Editing an antibody Fv against a Polaribacter DUF6884 domain-containing protein

Target sequence: MLAYCTYCSAEKKETETPIPAVECYISARIETVFSLAQERGIKFLILSGSYGLLEATDKINFYDHLLLEHEVEGKALFVSTQLKEKKISKITFYTNATIRDQNLKPYIRCIKMACTQAAVTLELKICSFED

Starting Fv, heavy (HC) and light (LC) variable domains: VH: EVQLVESGGGLVQPGGSLRLSCAASGFTFTNYFIHWVRQAPGKGLEWVGWIYPSEDDTDYADSVKGRFTISADTSKNTAYLQMNSLRAEDTAVYYCARLGFFRAYWGQGTLVTVSS VL: DIQMTQSPSSLSASVGDRVTITCRASQDILAALAWYQQKPGKAPKLLIYSADSLESGVPSRFSGSGSGTDFTLTISSLQPEDFATYYCQQAYSLPYTFGQGTKVEIK

The two are predicted to dock like this:
């Protein structure tokens, strides 16, 4: 199964109750990748620093956590398990270039490690979203 | 600031053709769906079609399929609506817009009148 | 395509009235609903996004609620500048479709 994936956003909707992931992350990038996946009948995933891989409708609580380099190996193991459980064989990962945002480096390393561990083909799609 | 500006509207005969332009600024043009939405006089808003310029993907409402073509020139940050085989029911104000879950940006609209 | 059904199609109200407009989606759209105000000769103006989030610069008398299939726009105390046509629009899946509109007229 092919999935389109992108990383979470810093800006999030603060709520008292869990809401669907796609409603939580206030990001034009996430919205655009979600719309592309829907149009093409492709599964959509969000890489969260806290939750690992999320589907659009997975209900999550508000959180404020950036994935850090020392967390990457543990998170990648968890994400690799999720990739196997979800029967994913290929990921197209939409991302801005890390030269524009160094905070993306742990997310890129995480998805690369997880895909290697789960024998998932990874394509990085570099783009220039404003967020 | 995000801006969308339509141009190219006017009077055209039934069966005729017209090309509308949507000049975009203030965002990375190729990353977003650009929509055409029309509004006939005294009527509601009707989605016409979209383009995703990065991959040159388009889709159209059934009422215009085969007659209208959406394209983009990414070097000019401009989307186009080529309208062919125009009918009286195509008379409307045509808007281009960047629409989404969290934001919406509309142009001012351009009037197309299809009349003998 | 997701159909959006708006009610009522028109209403008459006085300044100071509480006005409620409803919108129903043909399938679950989560909270991906926008409300627009439109005056003659103008482009639609975004009032509410994400069903309940007020757009910057929009007066607090406007509010939105709902999720799933049933949504409401409320104007708590109608003002002279609020006489306009209102549209809902789903932003969950392409094509992003509109309700047929609700015209709010002075009584």
């Amino acid at each position: 199964m092919l999935a389109y994936c992108t990383y979470c956003s810093a800006e999030k909707k603060e709520t008292e109750t869990p809401i669907p992931a796609v409603e939580c992350y206030i990001s034009a990038r996430i919205e655009t990748v979600f719309s592309l996946a829907q149009e093409r009948g492709i599964k959509f995933l969000i890489l969260s620093g806290s939750y690992g891989l999320l589907e659009a409708t997975d209900k999550i609580n508000f959180y404020d956590h950036l994935l850090l380099e020392h967390e990457v190996e543990g998170k990648a193991l968890f994400v690799s398990t999720q990739l196997k459980e979800k029967k994913i064989s290929k990921i197209t990962f939409y991302t801005n270039a890390t030269i524009r945002d160094q905070n993306l480096k742990p997310y890129i390393r995480c998805i690369k490690m997880a895909c290697t561990q789960a024998a998932v083909t990874l394509e990085l799609k570099i783009c220039s979203f404003e967020d | 600031e995000v801006q969308l500006v339509e141009s190219g509207g006017g009077l055209v005969q039934p069966g005729g053709s017209l090309r509308l332009s949507c000049a975009a600024s203030g965002f990375t043009f190729t990353n977003y769906f650009i929509h055409w939405v029309r509004q006939a006089p005294g009527k509601g808003l009707e989605w016409v079609g979209w383009i995703y310029p990065s991959e040159d993907d388009t889709d159209y409402a059934d009422s215009v399929k085969g007659r209208f073509t959406i394209s983009a020139d990414t070097s000019k940050n401009t989307a186009y609506l080529q309208m062919n085989s125009l009918r009286a029911e195509d008379t409307a104000v045509y808007y281009c817009a960047r629409l989404g879950f969290f934001r919406a940006y509309w142009g001012q609209g351009t009037l197309v009148t299809v009349s003998s | 395509d997701i159909q959006m059904t708006q009610s009522p199609s028109s209403l008459s109200a006085s300044v100071g009235d509480r006005v409620t407009i409803t919108c129903r989606a043909s399938q679950d759209i989560l909270a991906a609903l926008a409300w627009y105000q439109q005056k003659p000769g103008k482009a639609p103006k975004l009032l509410i996004y994400s069903a309940d989030s007020l757009e910057s610069g929009v007066p607090s008398r406007f509010s939105g609620s709902g999720s799933g299939t049933d949504f409401t726009l409320t104007i708590s105390s109608l003002q002279p500048e609020d006489f306009a046509t209102y549209y809902c629009q789903q932003a969950y899946s392409l094509p992003y479709t509109f309700g047929q509109g609700t015209k709010v007229e002075i009584k």

Residues are numbered sequentially along each chain, not by an antibody scheme. Binder residues carry HC or LC, and those without a prefix belong to the target. All structures and outcomes were computed rather than measured.

The site centred on a target helix running from A28 to R40. HC F33 and HC Y52 covered L36, the backbone of HC F101 hydrogen-bonded to E31, and HC E55 and HC D57 paired with R40. On one flank, CDR-H1 met the loop from S128 to E130. On the other, CDR-L1 lay against P20 and E23. Each step was made from, and compared with, the best design so far, called the reference.

1. Following LC S50Y and LC Y92H, the Fv was predicted to bind far more weakly than the starting reference. The new tyrosine reached E23, but the histidine gave up packing against F34 and a backbone hydrogen bond to Q38. LC L30 and LC L94 also lost contacts, suggesting a wider shift of the light chain.

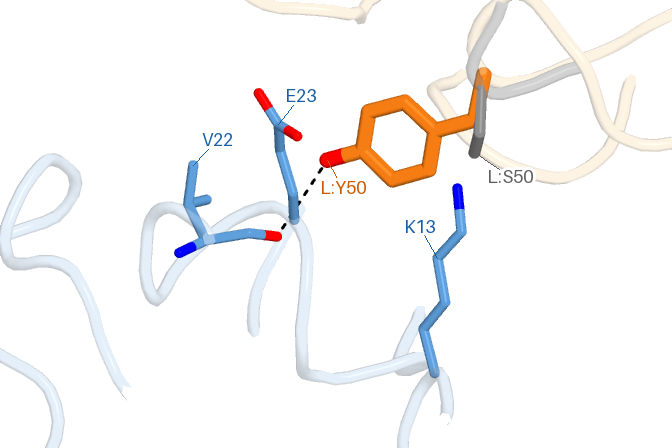
LC S50Y is shown near K13, V22 and E23, with the old side chain gray, the new one orange and target residues blue. The close-ups each come from a single predicted structure, whose polar contacts are dashed; the text follows the consensus of the predictions, so the two can differ.

2. For modelled binding, HC G100P with LC A31G was strongly detrimental. The proline gained packing against E31, while the new glycine kept its backbone hydrogen bond to E23 but lacked the methyl group that had rested there. HC F102 also left Y25, perhaps because proline constrained CDR-H3.

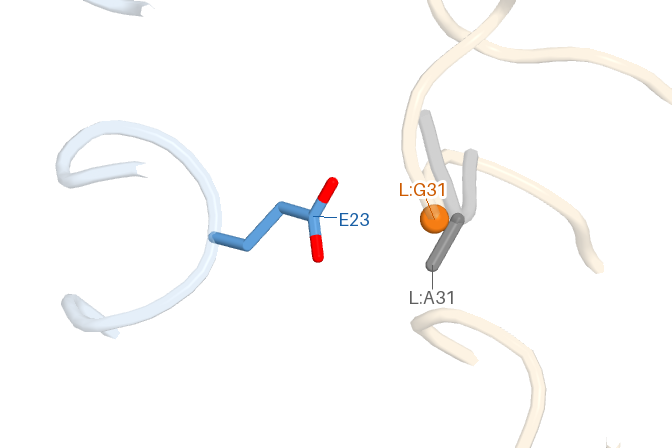
LC A31G is shown beside target E23.

3. The variant with HC Y32F and HC F33I was predicted to have lower affinity. Removing the tyrosine hydroxyl removed a hydrogen bond to E130, and contact with F129 went too. The isoleucine only grazed S35 and L36, which phenylalanine had covered. Either loss could have contributed.

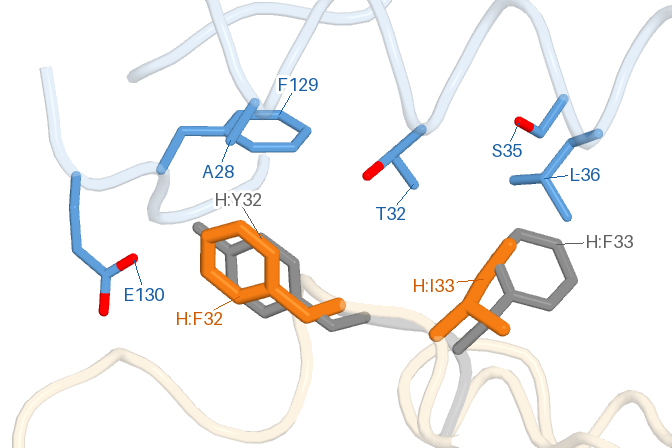
HC Y32F and HC F33I are shown among target A28, S35, L36, F129 and E130.

4. The pair HC F33M and HC R98Q was classed as affinity-reducing in the model. Methionine retained L36 but not S35, and glutamine lost the arginine's faint contact with A28. HC Y32 also stopped packing against E130. A flexible chain may cover this helix face less well than a flat ring.

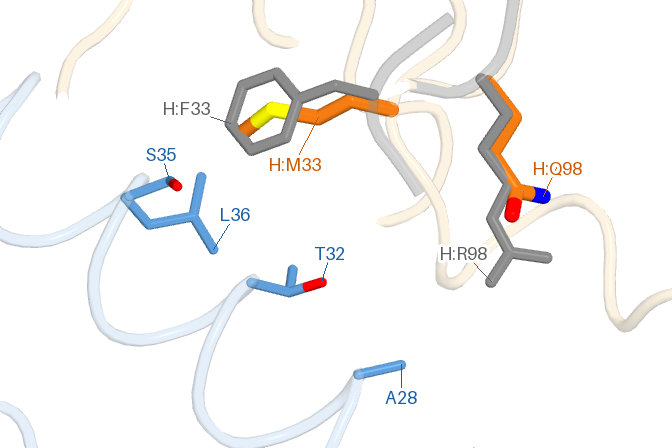
HC F33M and HC R98Q are shown with target A28, T32, S35 and L36.

5. Following HC Y32R and HC F33W, predicted binding was far weaker. The complex could not be modelled reliably, so the new contacts were unknown. The original rings had fitted against A28, F129, E130, S35 and L36, where a charged chain or a larger ring may have been hard to accommodate.

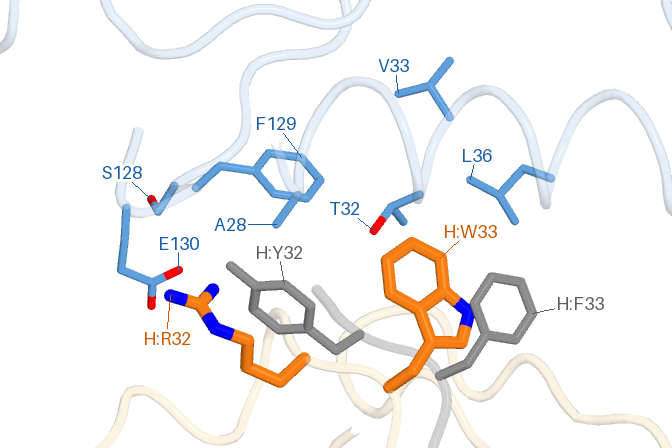
HC Y32R and HC F33W are overlaid on the reference pose near target A28, T32, L36 and F129.

6. For computed binding, HC F101K with LC Y92I was roughly neutral, and the reference was retained. Lysine lost the ring's packing against E31 but preserved the backbone hydrogen bond, while isoleucine only brushed F34 and Q38. Neither aromatic ring therefore appeared essential.

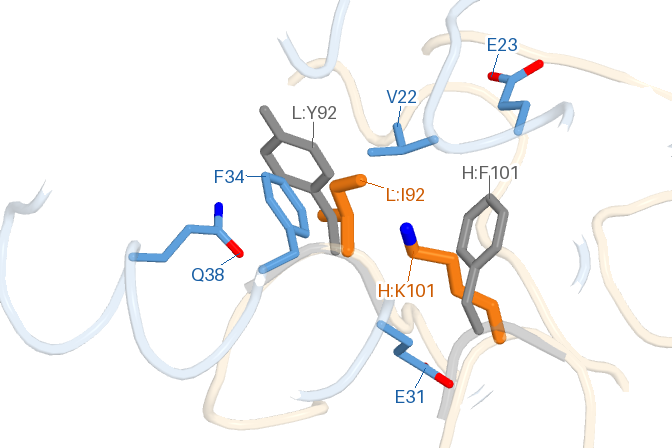
HC F101K and LC Y92I are shown near target E31, F34 and Q38.

7. The variant with HC D57T and LC Y92L was predicted to roughly preserve affinity, and was not carried forward. Threonine gave up the salt bridge to R40, and leucine kept contact with F34 without the hydrogen bond to Q38. HC E55 still paired with R40, which may have made the second acid dispensable.

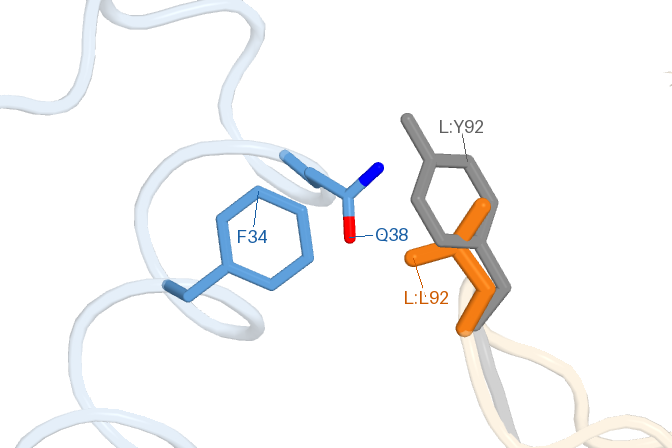
LC Y92L is shown beside target F34 and Q38.

8. The pair HC N31D and HC F102H was classed as affinity-enhancing in the model and became the reference. Aspartate kept the asparagine's contacts with F129 and the S128 backbone and added C127. Histidine gave up Y25 but retained I26, and it packed against E31 and hydrogen-bonded to it through both side chain and backbone. A ring able to donate a hydrogen bond plausibly suited this carboxylate, although neither edit was tested alone.

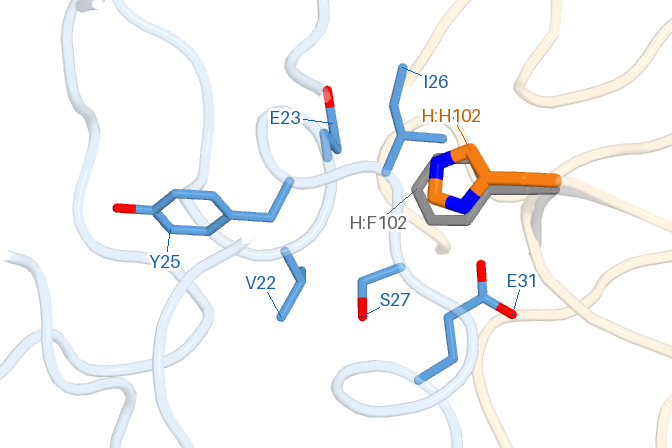
HC F102H is shown among target Y25, I26, S27 and E31.

9. Following HC Y52S and HC F101T, the Fv was expected to bind far more weakly than the new reference. No dependable pose emerged. The tyrosine had covered T32 and L36, and the phenylalanine V22, E31 and F34. Since the latter ring had been expendable in step 6, suspicion fell on the small serine, though branched threonine might also have distorted CDR-H3.

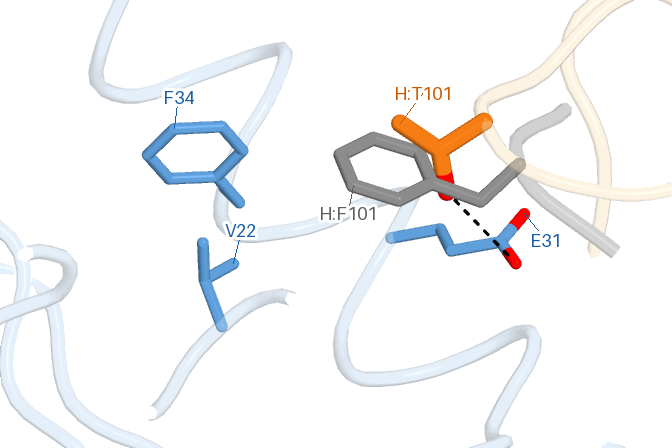
HC F101T is shown with target V22, E31 and F34.

10. For predicted binding, HC E55W with LC A31H was severely detrimental, and the Fv's placement was uncertain. Tryptophan could not reproduce the glutamate's salt bridges to R40 and K125. Histidine, meanwhile, may have been too bulky where alanine had sat tightly against E23.

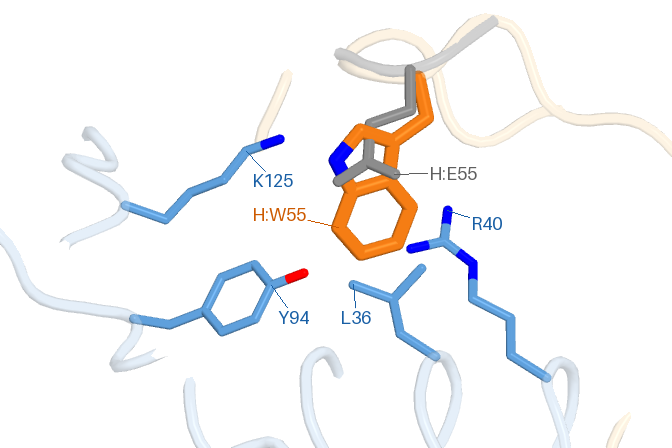
HC E55W is overlaid on the reference pose near target L36, R40, Y94 and K125.

11. The variant with HC Y52R and HC H102D had far lower predicted affinity and no trustworthy pose. Judging from the reference, arginine would have brought charge to hydrophobic L36, and aspartate would have faced E31 with a like charge in place of a hydrogen bond donor.

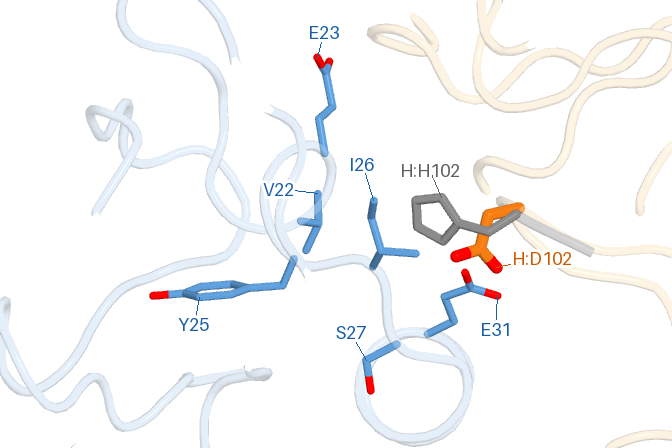
HC H102D is overlaid on the reference pose near target Y25, I26 and E31.

12. The pair HC G100E and LC L30Y was classed as strongly affinity-reducing in the model. Where glycine had scarcely met E31, glutamate placed a second negative charge nearby, probably causing repulsion. Tyrosine kept the leucine's contacts with P20 and T57 but not E23. HC F101 also shifted from V22 and F34 toward E23.

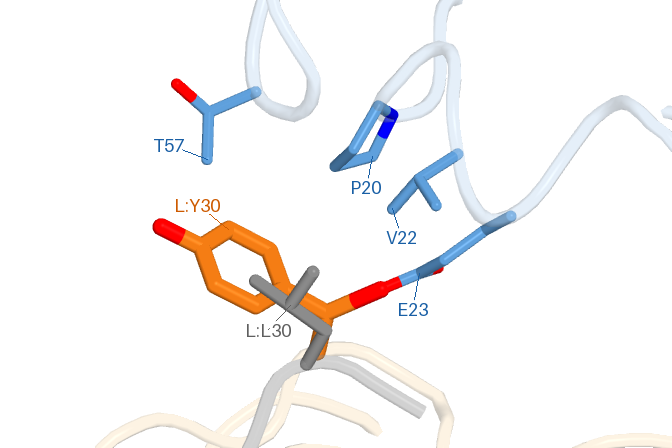
LC L30Y is shown with target P20, V22, E23 and T57.

13. Following HC Y52K and LC S93N, computed binding was far weaker, and the bound arrangement was unresolved. The serine had made only marginal contact with Q38, so exchanging the ring over T32 and L36 for a charged chain seemed the likelier cause.

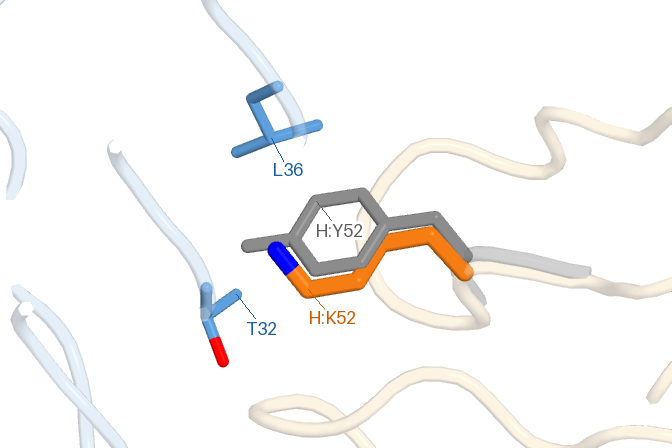
HC Y52K is overlaid on the reference pose beside target T32 and L36.

14. For modelled binding, HC G26N with HC Y52N was highly detrimental, again without a reliable pose. The glycine had made no persistent target contact, though it may have shaped CDR-H1. A short, polar asparagine probably could not replace the tyrosine's broad surface against the helix.

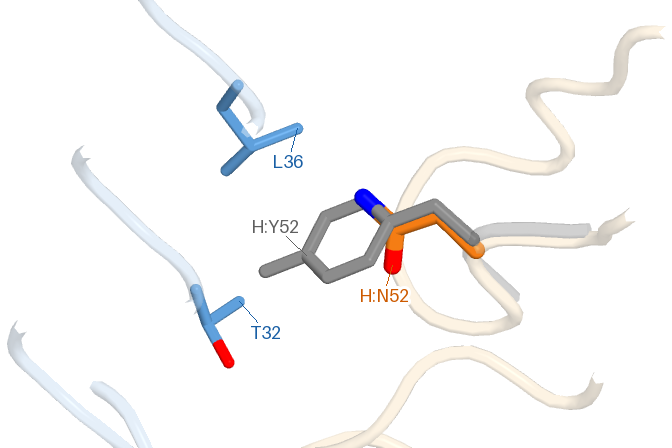
HC Y52N is overlaid on the reference pose beside target T32 and L36.

15. The variant with LC L30D and LC L94G was predicted to have much lower affinity and could not be placed with confidence. LC L30 had rested against P20, E23 and T57, and LC L94 against S35 and E39. Losing both hydrophobic side chains, while adding an acid near E23, offered a plausible explanation.

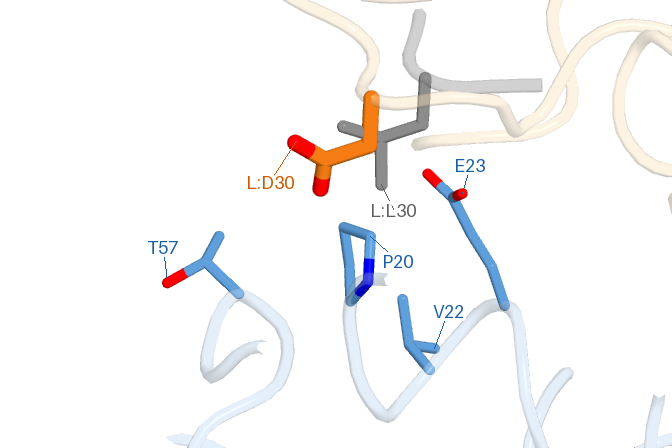
LC L30D is shown with target P20, V22, E23 and T57.

16. The pair HC F33Y and HC H102P was classed as sharply affinity-reducing in the model, which gave no settled pose. Proline lacks both the backbone NH and the polar ring with which histidine could bond to E31. The added tyrosine hydroxyl may also have crowded T32, S35 or L36.

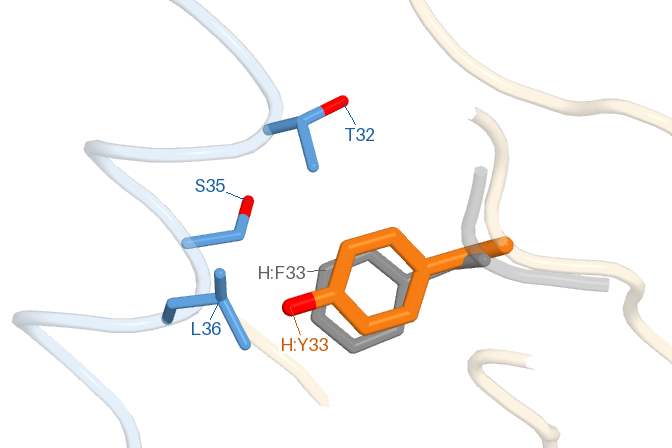
HC F33Y is overlaid on the reference pose near target T32, S35 and L36.

17. Following HC T28S and LC S93K, the Fv was predicted to bind more strongly, and both edits were kept. The new serine stayed against S128 but lost a backbone hydrogen bond to E130. The long lysine packed against Q38, which its predecessor had hardly reached. That added surface may have helped, but the contacts did not fully explain the gain.

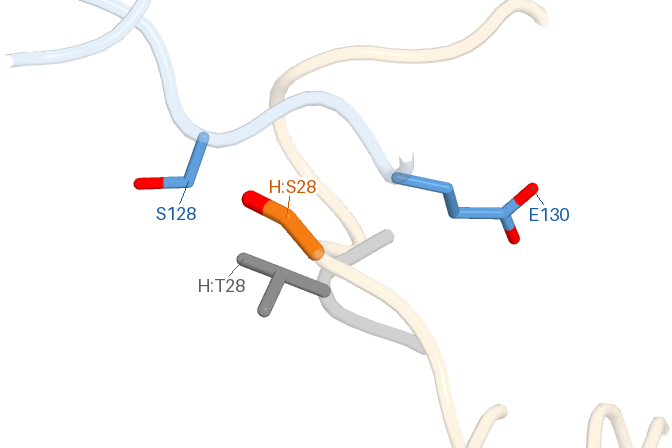
HC T28S is shown beside target S128 and E130.

The best design overall carried HC T28S, HC N31D, HC F102H and LC S93K, and was predicted to bind far better than the starting Fv. Its confidently modelled interface also included salt bridges from HC R98 to E130 and from HC R103 to E11.

Final sequence: VH: EVQLVESGGGLVQPGGSLRLSCAASGFSFTDYFIHWVRQAPGKGLEWVGWIYPSEDDTDYADSVKGRFTISADTSKNTAYLQMNSLRAEDTAVYYCARLGFHRAYWGQGTLVTVSS VL: DIQMTQSPSSLSASVGDRVTITCRASQDILAALAWYQQKPGKAPKLLIYSADSLESGVPSRFSGSGSGTDFTLTISSLQPEDFATYYCQQAYKLPYTFGQGTKVEIK

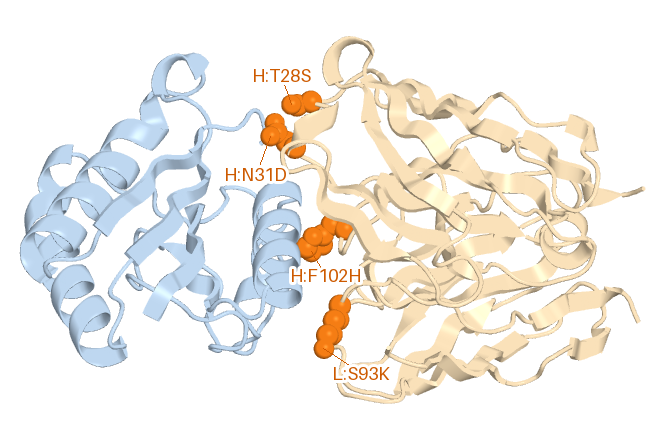
The final complex is shown with the target pale blue, the binder pale orange and the side chains that differ from the start as orange spheres.

For this target, the predictions favored aromatic cover over T32, S35 and L36, supplied by HC F33 and HC Y52. Every variant that replaced either fared worse, although always alongside a second edit. Around that core they favored a hydrogen-bonding ring at HC 102 facing E31, an acid at HC 55 facing R40 and K125, and tyrosine at HC 32 against F129 and E130. Serine at HC 28 and aspartate at HC 31 were accommodated along the same target loop.

On the light chain, the preferred designs had leucines at LC 30 and LC 94, alanine at LC 31, and a side chain at LC 93 long enough to reach Q38. HC 57, HC 101 and LC 92 tolerated some replacements. The predictions disfavored variants that put acids beside E31 or E23, introduced proline at HC 100 or HC 102, or substituted small polar or charged side chains for the ring at HC 52.